Nanobody designs against a Methylobacterium glyoxalase

The target is a glyoxalase from Methylobacterium sp. Leaf86: MNGDVGSTGGAILDHIEFAVADAERSRRFYEGALGSLGISVVIRLGPERSRTGGTRYGMGQDGYPRIWFHDGEAPGTPIHLALATSKRDIVNAFHRAALAAGGIDNGAPGIREQYHPSYYAAFVRDPDGNNIEVVCQVSN

The starting nanobody, numbered sequentially along its chain, is: EVQLVESGGGQVETGGSLRLSCQASGSSVSEYTYAWFRQRPGKEREFVATIVNDDGTTTYGSSVKGRFTISRDNAKSTVYLQMNSLKPEDTAVYYCYALLVFKRSWGQGTQVTVSS

A model of the two together, with the target as the first chain:
Amino acid sequence: MNGDVGSTGGAILDHIEFAVADAERSRRFYEGALGSLGISVVIRLGPERSRTGGTRYGMGQDGYPRIWFHDGEAPGTPIHLALATSKRDIVNAFHRAALAAGGIDNGAPGIREQYHPSYYAAFVRDPDGNNIEVVCQVSN
Amino acid sequence: EVQLVESGGGQVETGGSLRLSCQASGSSVSEYTYAWFRQRPGKEREFVATIVNDDGTTTYGSSVKGRFTISRDNAKSTVYLQMNSLKPEDTAVYYCYALLVFKRSWGQGTQVTVSS
């Protein structure tokens, strides 16, 4: 199953958006952390196009902004966001890159047997304390 | 809405250079993010380069980083892709792409062929 332009490919989420304390700080973190997944900023919207009067950033891997964050209002309670990949090497690269980008380690790459034997994941806290996970569930 | 017309494609030898142009027309042209994608023979379309609408920050696909440069000239409403050190695997149809929030626009594509 492939997602293409104009189709969700069976996925239920079109995009997500969450508040952060400082959009420029979060942009730097996420550009560094999510590069192994091919995710980068694809659009910025200034105060005139923002409900809060802050800056909004949209990130994606296919030119479509799937992950959004903005400032200009207080962040909510930290969330847990898990991003999927089919390769364990991408999980490993995410963890190294997210720590290098200033994230806080919240779980080194490895099997999470409490979930199942093929659940290979890593966890890093972003600048606002959100738990960012990258997971590969492909059987070896 | 924006319309996109690519030009500058053609045939070039390995190691050569080519510059693609994308002329944008319509409303709010300067507010769009622009990108290049390509479709190699038998492959799915893949990301090449992006220039973000605000500060002009650029991002590149791993296979082209260091060899390709995206830029834009807002006075001419034109986006460029400078392609240096070309390889046979760069042979593809190259598409200009524009994004404003969730609105996606594509050009018709221009063929680039890199010969051995």
């Amino acid at each position: 199953m492939n997602g293409d332009v104009g189709s969700t490919g069976g996925a239920i989420l079109d995009h997500i958006e969450f508040a952060v304390a400082d959009a420029e700080r979060s942009r730097r973190f996420y550009e560094g952390a999510l590069g192994s997944l091919g995710i980068s900023v694809v659009i910025r919207l200034g105060p005139e196009r923002s409900r809060t009067g802050g800056t909004r950033y949209g990130m994606g891997q296919d030119g479509y902004p799937r992950i959004w964050f903005h400032d200009g209002e207080a962040p909510g309670t930290p969330i847990h966001l898990a991003l999927a990949t089919s390769k364990r090497d991408i999980v490993n690269a995410f963890h190294r890159a997210a720590l290098a980008a200033g994230g806080i380690d919240n779980g080194a790459p490895g099997i999470r047997e409490q979930y199942h034997p093929s659940y290979y994941a890593a966890f890093v806290r972003d600048p606002d304390g959100n738990n960012i996970e990258v997971v590969c569930q492909v059987s070896n | 809405e924006v319309q996109l017309v690519e030009s500058g494609g053609g045939q070039v030898e390995t190691g050569g250079s080519l510059r693609l142009s994308c002329q944008a027309s319509g409303s709010s042209v300067s507010e769009y993010t622009y990108a290049w994608f390509r479709q190699r023979p038998g492959k799915e379309r893949e990301f090449v380069a992006t220039i973000v609408n605000d500060d002009g920050t650029t991002t590149y696909g791993s296979s082209v980083k260091g060899r390709f440069t995206i830029s834009r000239d807002n006075a001419k409403s034109t986006v460029y892709l400078q392609m240096n050190s070309l390889k046979p695997e760069d042979t593809a149809v190259y598409y200009c792409y524009a994004l404003l929030v969730f609105k996606r626009s594509w050009g018709q594509g221009t063929q680039v062929t890199v010969s051995s």

All structures and binding effects described here come from computation, not from measurement.

The first design makes the substitution Phe102Val in CDR3 and scores far below the starting sequence. Phe102 rests against the target's His15, Tyr64, Pro65 and Trp68, whereas with valine the binder cannot be placed reliably. A short, branched side chain with no polar group probably can neither fill this site nor hydrogen bond to its walls.

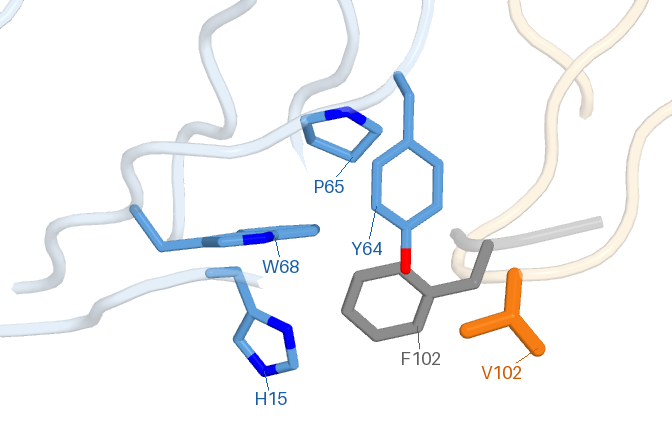
Phe102Val beside the target's His15, Tyr64, Pro65 and Trp68, with the old side chain gray, the new one orange and target residues blue. Dashes in these pictures mark polar contacts in a single prediction; the text follows the consensus of the predictions, so the two can differ.

Glu31Trp, in CDR1, leaves predicted binding essentially unchanged. The glutamate forms a salt bridge with the target's Arg49, and tryptophan lies against the same arginine. Aromatic rings pair well with guanidinium groups, so one contact may simply offset the other. The parent sequence keeps Glu31.

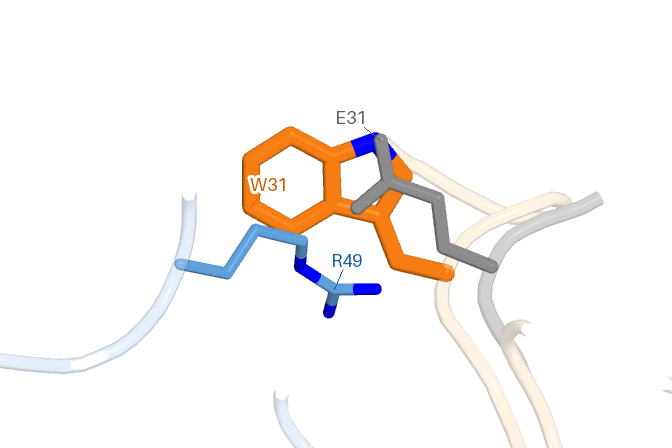
Glu31Trp next to the target's Arg49.

With Tyr97Trp/Leu100Pro, both in CDR3, predicted binding is greatly reduced. In the parent, Tyr97 sits against the target's Gly63 and hydrogen bonds to its backbone, while Leu100 only grazes target Ile43 and Arg49. The variant has no dependable binding geometry. Either the bulkier ring or the proline's constraint on the loop could be responsible.

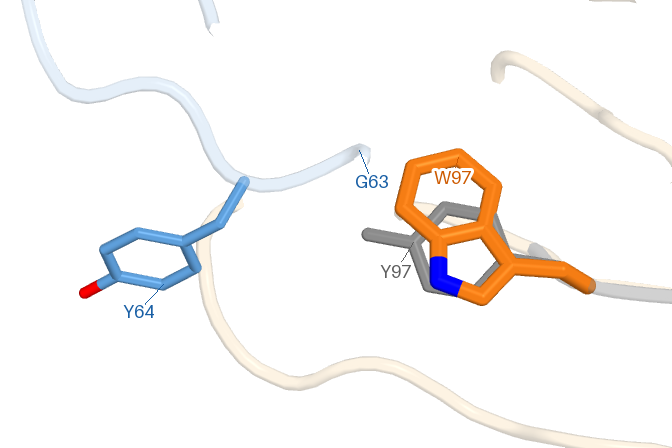
Tyr97Trp near the target's Gly63 and Tyr64, with the variant laid onto the earlier design's pose.

Tyr97Phe on its own scores below the parent. Removing just the hydroxyl eliminates the hydrogen bond to the backbone of target Gly63, and the ring now makes only marginal contact there. The hydroxyl appears to hold this part of CDR3 against the target loop.

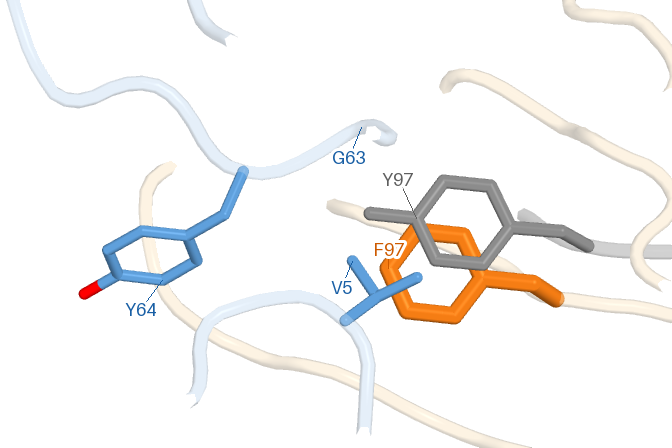
Tyr97Phe with the target's Val5, Gly63 and Tyr64.

Asn53Tyr/Leu99Phe scores far below the parent. Asn53, in CDR2, hydrogen bonds to the backbone of target Arg44, and Leu99, in CDR3, fits against target Val42, Ile43 and Pro65. With rings at both positions, the model finds no trustworthy arrangement. These close contacts along a target strand may leave little room for extra bulk, though neither substitution can be singled out.

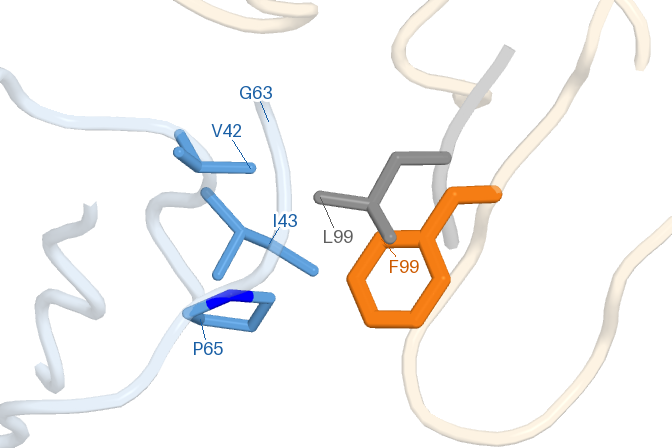
Leu99Phe among the target's Val42, Ile43, Gly63 and Pro65.

Predicted binding is reduced by Asp54Thr/Arg104Tyr. In CDR2, the salt bridge from Asp54 to target Arg44 becomes a hydrogen bond from threonine. In CDR3, Arg104 lies on target Tyr64, near the like-charged target Arg66; tyrosine keeps the Tyr64 contact and reaches the target's Asp4 and Val5. Other contacts shift too, and the binder's Thr57 loses its hydrogen bond to target Arg27. The lost charge pair is a plausible cost, but it is not isolated.

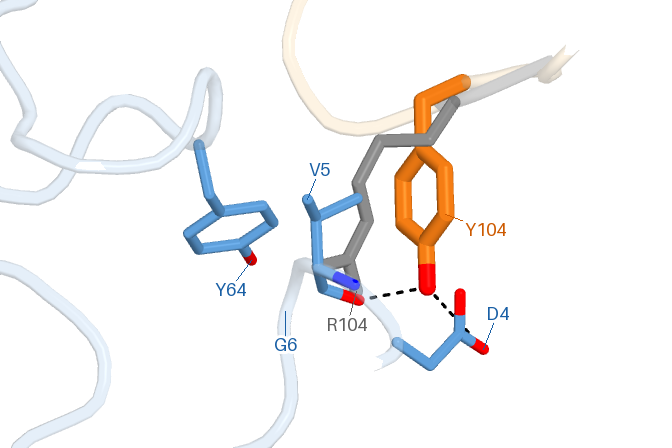
Arg104Tyr with the target's Asp4, Val5, Gly6 and Tyr64.

The design Thr50Ile/Arg104Phe scores about level with the parent and is not kept. In CDR2, Thr50 hardly reaches target Val41, while isoleucine settles against target Val42. Phe104 removes the like-charge pairing and touches target Val5, Gly6 and Tyr64, and the binder's Tyr97 and Trp106 also meet Val5. The added packing brings no net gain, perhaps because the target's N-terminal segment is too mobile to give firm support.

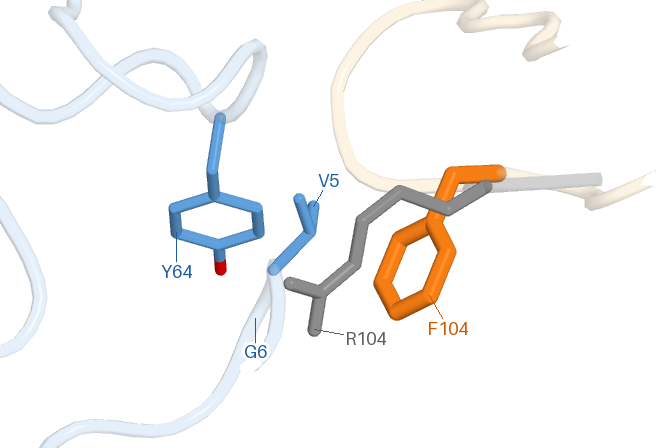
Arg104Phe against the target's Val5, Gly6 and Tyr64.

For Phe102Tyr, predicted binding is about the same, and the parent stands. The ring retains its contacts with target His15, Tyr64, Pro65 and Trp68, and the hydroxyl adds hydrogen bonds to His15 and Trp68. The site evidently accepts a polar group, although these bonds may only repay the cost of taking the hydroxyl out of water.

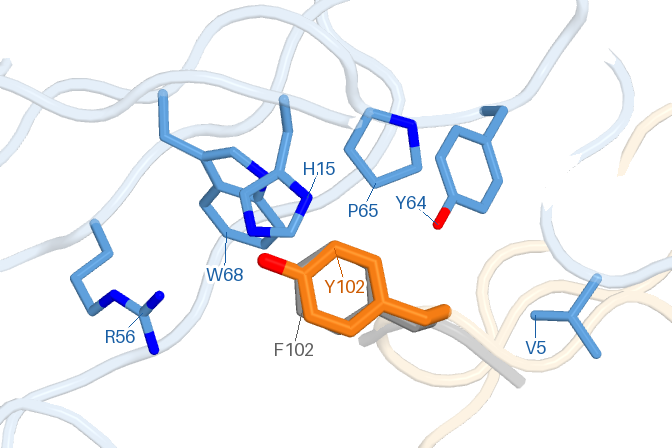
Phe102Tyr with the target's Val5, His15, Arg56, Tyr64, Pro65 and Trp68.

Ser28Asp/Asp55Pro scores above the parent and becomes the new parent sequence. In CDR1, Ser28 has no lasting contact with the target, whereas aspartate forms a salt bridge to target Arg49. In CDR2, proline gives up the salt bridge from Asp55 to target Arg27, and the binder's Thr57 loses its hydrogen bond there too. The gain may come from more negative charge beside Arg49, a stiffer CDR2 turn, or both. Those bonds to Arg27 appear dispensable.

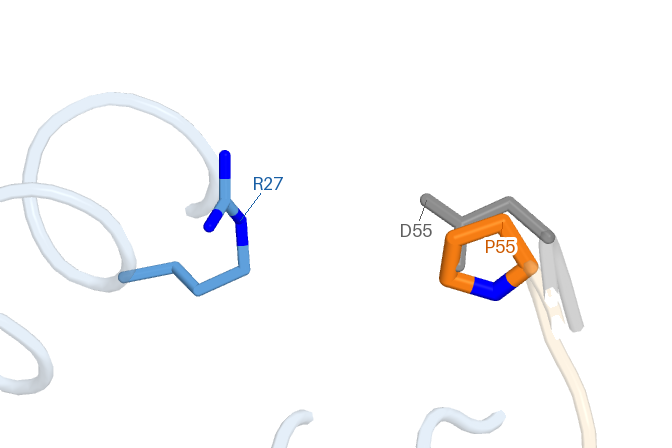
Asp55Pro and the target's Arg27.

Against this parent, Asp28Asn/Arg104Phe sharply reduces predicted binding. Asparagine lacks the charge that pairs Asp28 with target Arg49, and phenylalanine replaces the arginine lying on target Tyr64. The modelled complex is too uncertain to yield new contacts. Phe104 was tolerated alongside Ile50, which casts suspicion on position 28, but the backgrounds differ and the original Ser28 also lacked a charge.

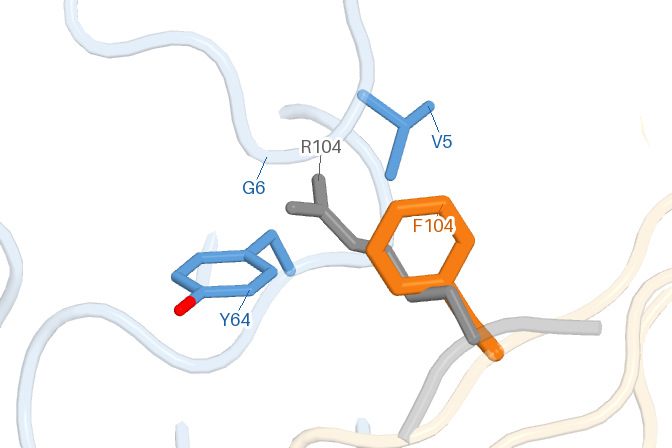
Arg104Phe near the target's Val5, Gly6 and Tyr64.

Asp54Glu/Arg104Trp scores below the parent. The longer glutamate preserves both the packing and the salt bridge with target Arg44, while tryptophan leaves target Tyr64 for target Val5. Losing Tyr64 may be the cost, or the extra methylene at position 54 may fit less well despite keeping its partner.

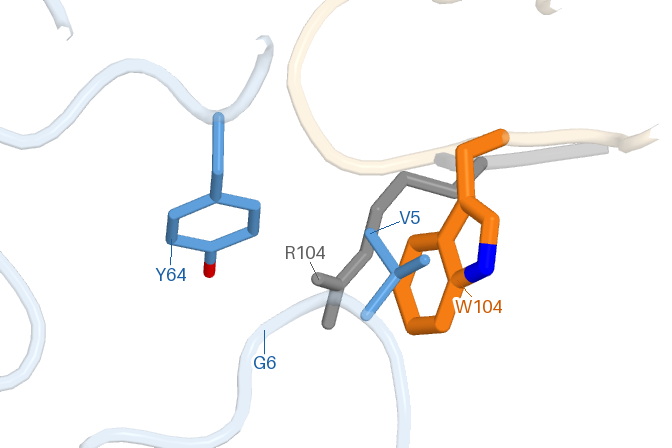
Arg104Trp with the target's Val5, Gly6 and Tyr64.

Asp28Ser/Asn53Tyr brings a large reduction in predicted binding. Restoring serine removes that position's salt bridge to target Arg49. Tyr53 merely brushes target Arg44, without the hydrogen bond that asparagine makes to its backbone, and the binder's Asp54 gains a backbone hydrogen bond to Arg44 but stops packing against it. Both designs containing Tyr53 fare very poorly, suggesting that the strand edge suits a small polar side chain, although each carries a second substitution.

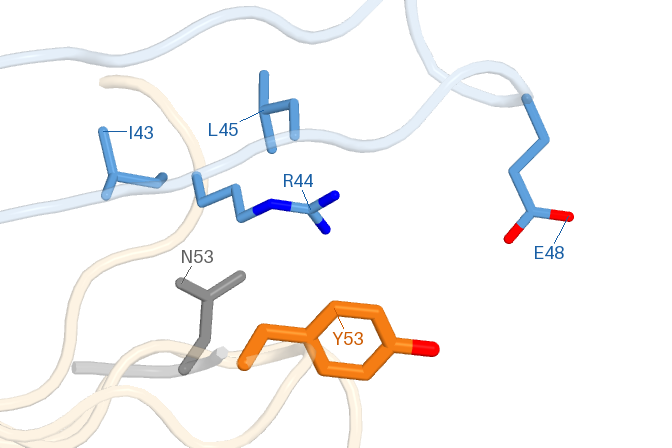
Asn53Tyr beside the target's Ile43, Arg44, Leu45 and Glu48.

Thr59Lys, in CDR2, improves predicted binding and is carried forward. The threonine is by now only just in contact with target Ser40. Lysine lies along Ser40 and extends to a salt bridge with the target's Glu31, while the binder's Asn53 and Val101 gain contact with target Ile43 and Trp68, respectively. The gain belongs to this single substitution and probably reflects a long, charged side chain reaching partners that threonine cannot.

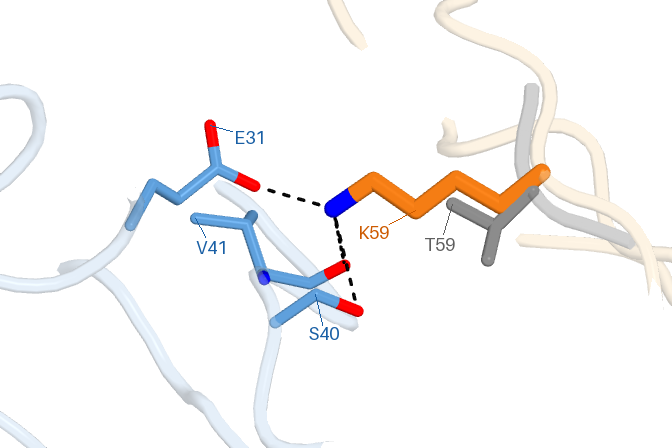
Thr59Lys with the target's Glu31, Ser40 and Val41.

Val52Phe/Asp54Ile, both in CDR2, scores far below the updated parent. Val52 touches target Val41, and phenylalanine spreads across Val41, Val42 and Ile43. Ile54 still lies against target Arg44 but cannot form the salt bridge. The binder's Thr33 and Asn53 also lose their hydrogen bonds to the backbone of target Val42 and Arg44. The larger hydrophobic surface seems a poor exchange for the polar contacts that align the binder on this strand.

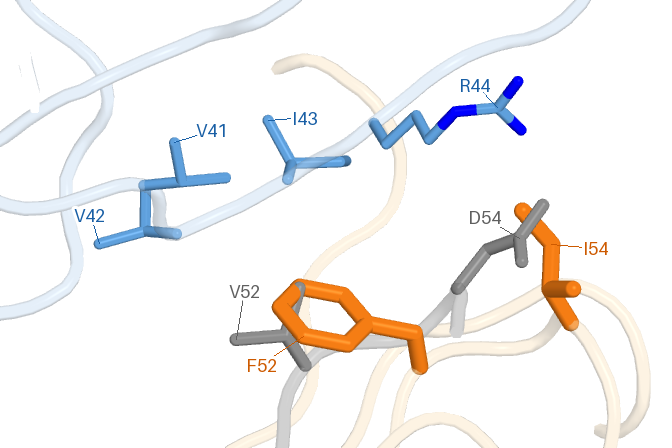
Val52Phe/Asp54Ile along the target's Val41, Val42, Ile43 and Arg44.

With Val52Ser/Val101Arg, predicted binding is reduced. Serine makes only faint contact with target Val41 and Val42. In CDR3, Val101 rests on target Leu45 and Trp68; arginine keeps Leu45 and hydrogen bonds to the backbone of target Arg49, but brings its charge close to that residue and to target Arg56. The binder's Lys59 also trades its salt bridge for the backbone of target Gly38. Thinner packing and charge repulsion could both contribute.

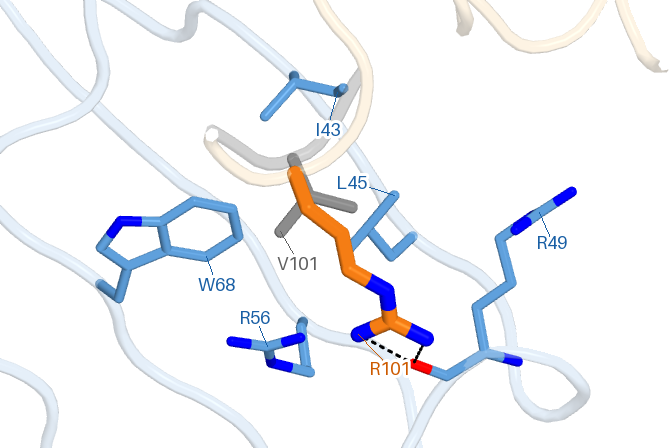
Val101Arg among the target's Ile43, Leu45, Arg49, Arg56 and Trp68.

Leu100Ile/Phe102Asn, both in CDR3, scores above the parent and is kept. Leu100 only skims target Ile43, Leu45 and Arg49, whereas isoleucine sits against Arg49. Asn102 retains the phenylalanine's contacts with target His15, Tyr64 and Trp68, and adds hydrogen bonds to Tyr64, Trp68 and the backbone of Pro65. A compact amide may satisfy the polar groups of this aromatic site in a way valine cannot, though Ile100 may share the credit.

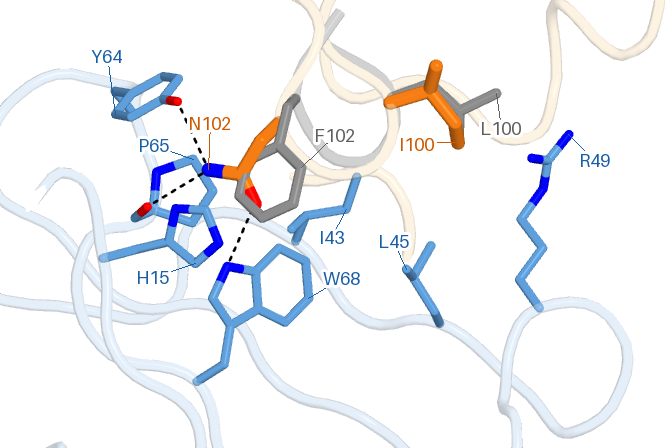
Leu100Ile/Phe102Asn with the target's His15, Ile43, Leu45, Arg49, Tyr64, Pro65 and Trp68.

This design is the best overall, scoring far above the start with a confidently predicted interface. It carries Ser28Asp/Asp55Pro/Thr59Lys/Leu100Ile/Phe102Asn, and its sequence is: EVQLVESGGGQVETGGSLRLSCQASGSDVSEYTYAWFRQRPGKEREFVATIVNDPGTTKYGSSVKGRFTISRDNAKSTVYLQMNSLKPEDTAVYYCYALIVNKRSWGQGTQVTVSS

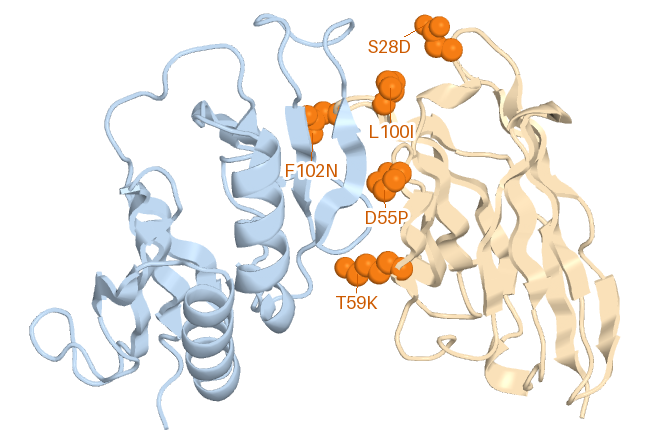
The whole final complex, with the target pale blue, the binder pale orange and the side chains that differ from the start as orange spheres.

The predictions favor a binder that follows the target strand from Val41 to Leu45 with modest side chains. The binder's Thr33 and Asn53 hydrogen bond to the strand's backbone, and Val52, Leu99 and Val101 supply aliphatic packing. The target's arginines suit acidic partners, with Asp54 facing Arg44 and Asp28 and Glu31 facing Arg49, although tryptophan serves about as well at binder position 31. Ile100 also lies against Arg49, and Pro55 is accommodated despite the lost bonds to target Arg27.

At the target loop from Gln61 to Pro65, the predictions favor polar groups that reach the backbone. The binder's Tyr97 needs its hydroxyl for Gly63. Lysine is preferred to threonine at position 59, perhaps for its reach more than for any one partner, since in the final model it bonds to the backbone of target Gly38 and Gln61 instead of pairing with target Glu31. Position 102, among target His15, Tyr64 and Trp68, accepts phenylalanine or tyrosine, and the best design pairs asparagine there with Ile100. Arg104 remains on target Tyr64 despite the nearby Arg66, as no design with an aromatic replacement scores higher.

The clearest substitutions to avoid are valine at binder position 102 and phenylalanine at 97. On the weaker evidence of paired substitutions, the predictions also disfavor large rings at 52, 53 and 99, serine at 52, tryptophan at 97, proline at 100, replacing Asp28 or Asp54, and a positive charge at 101 beside the target's arginines.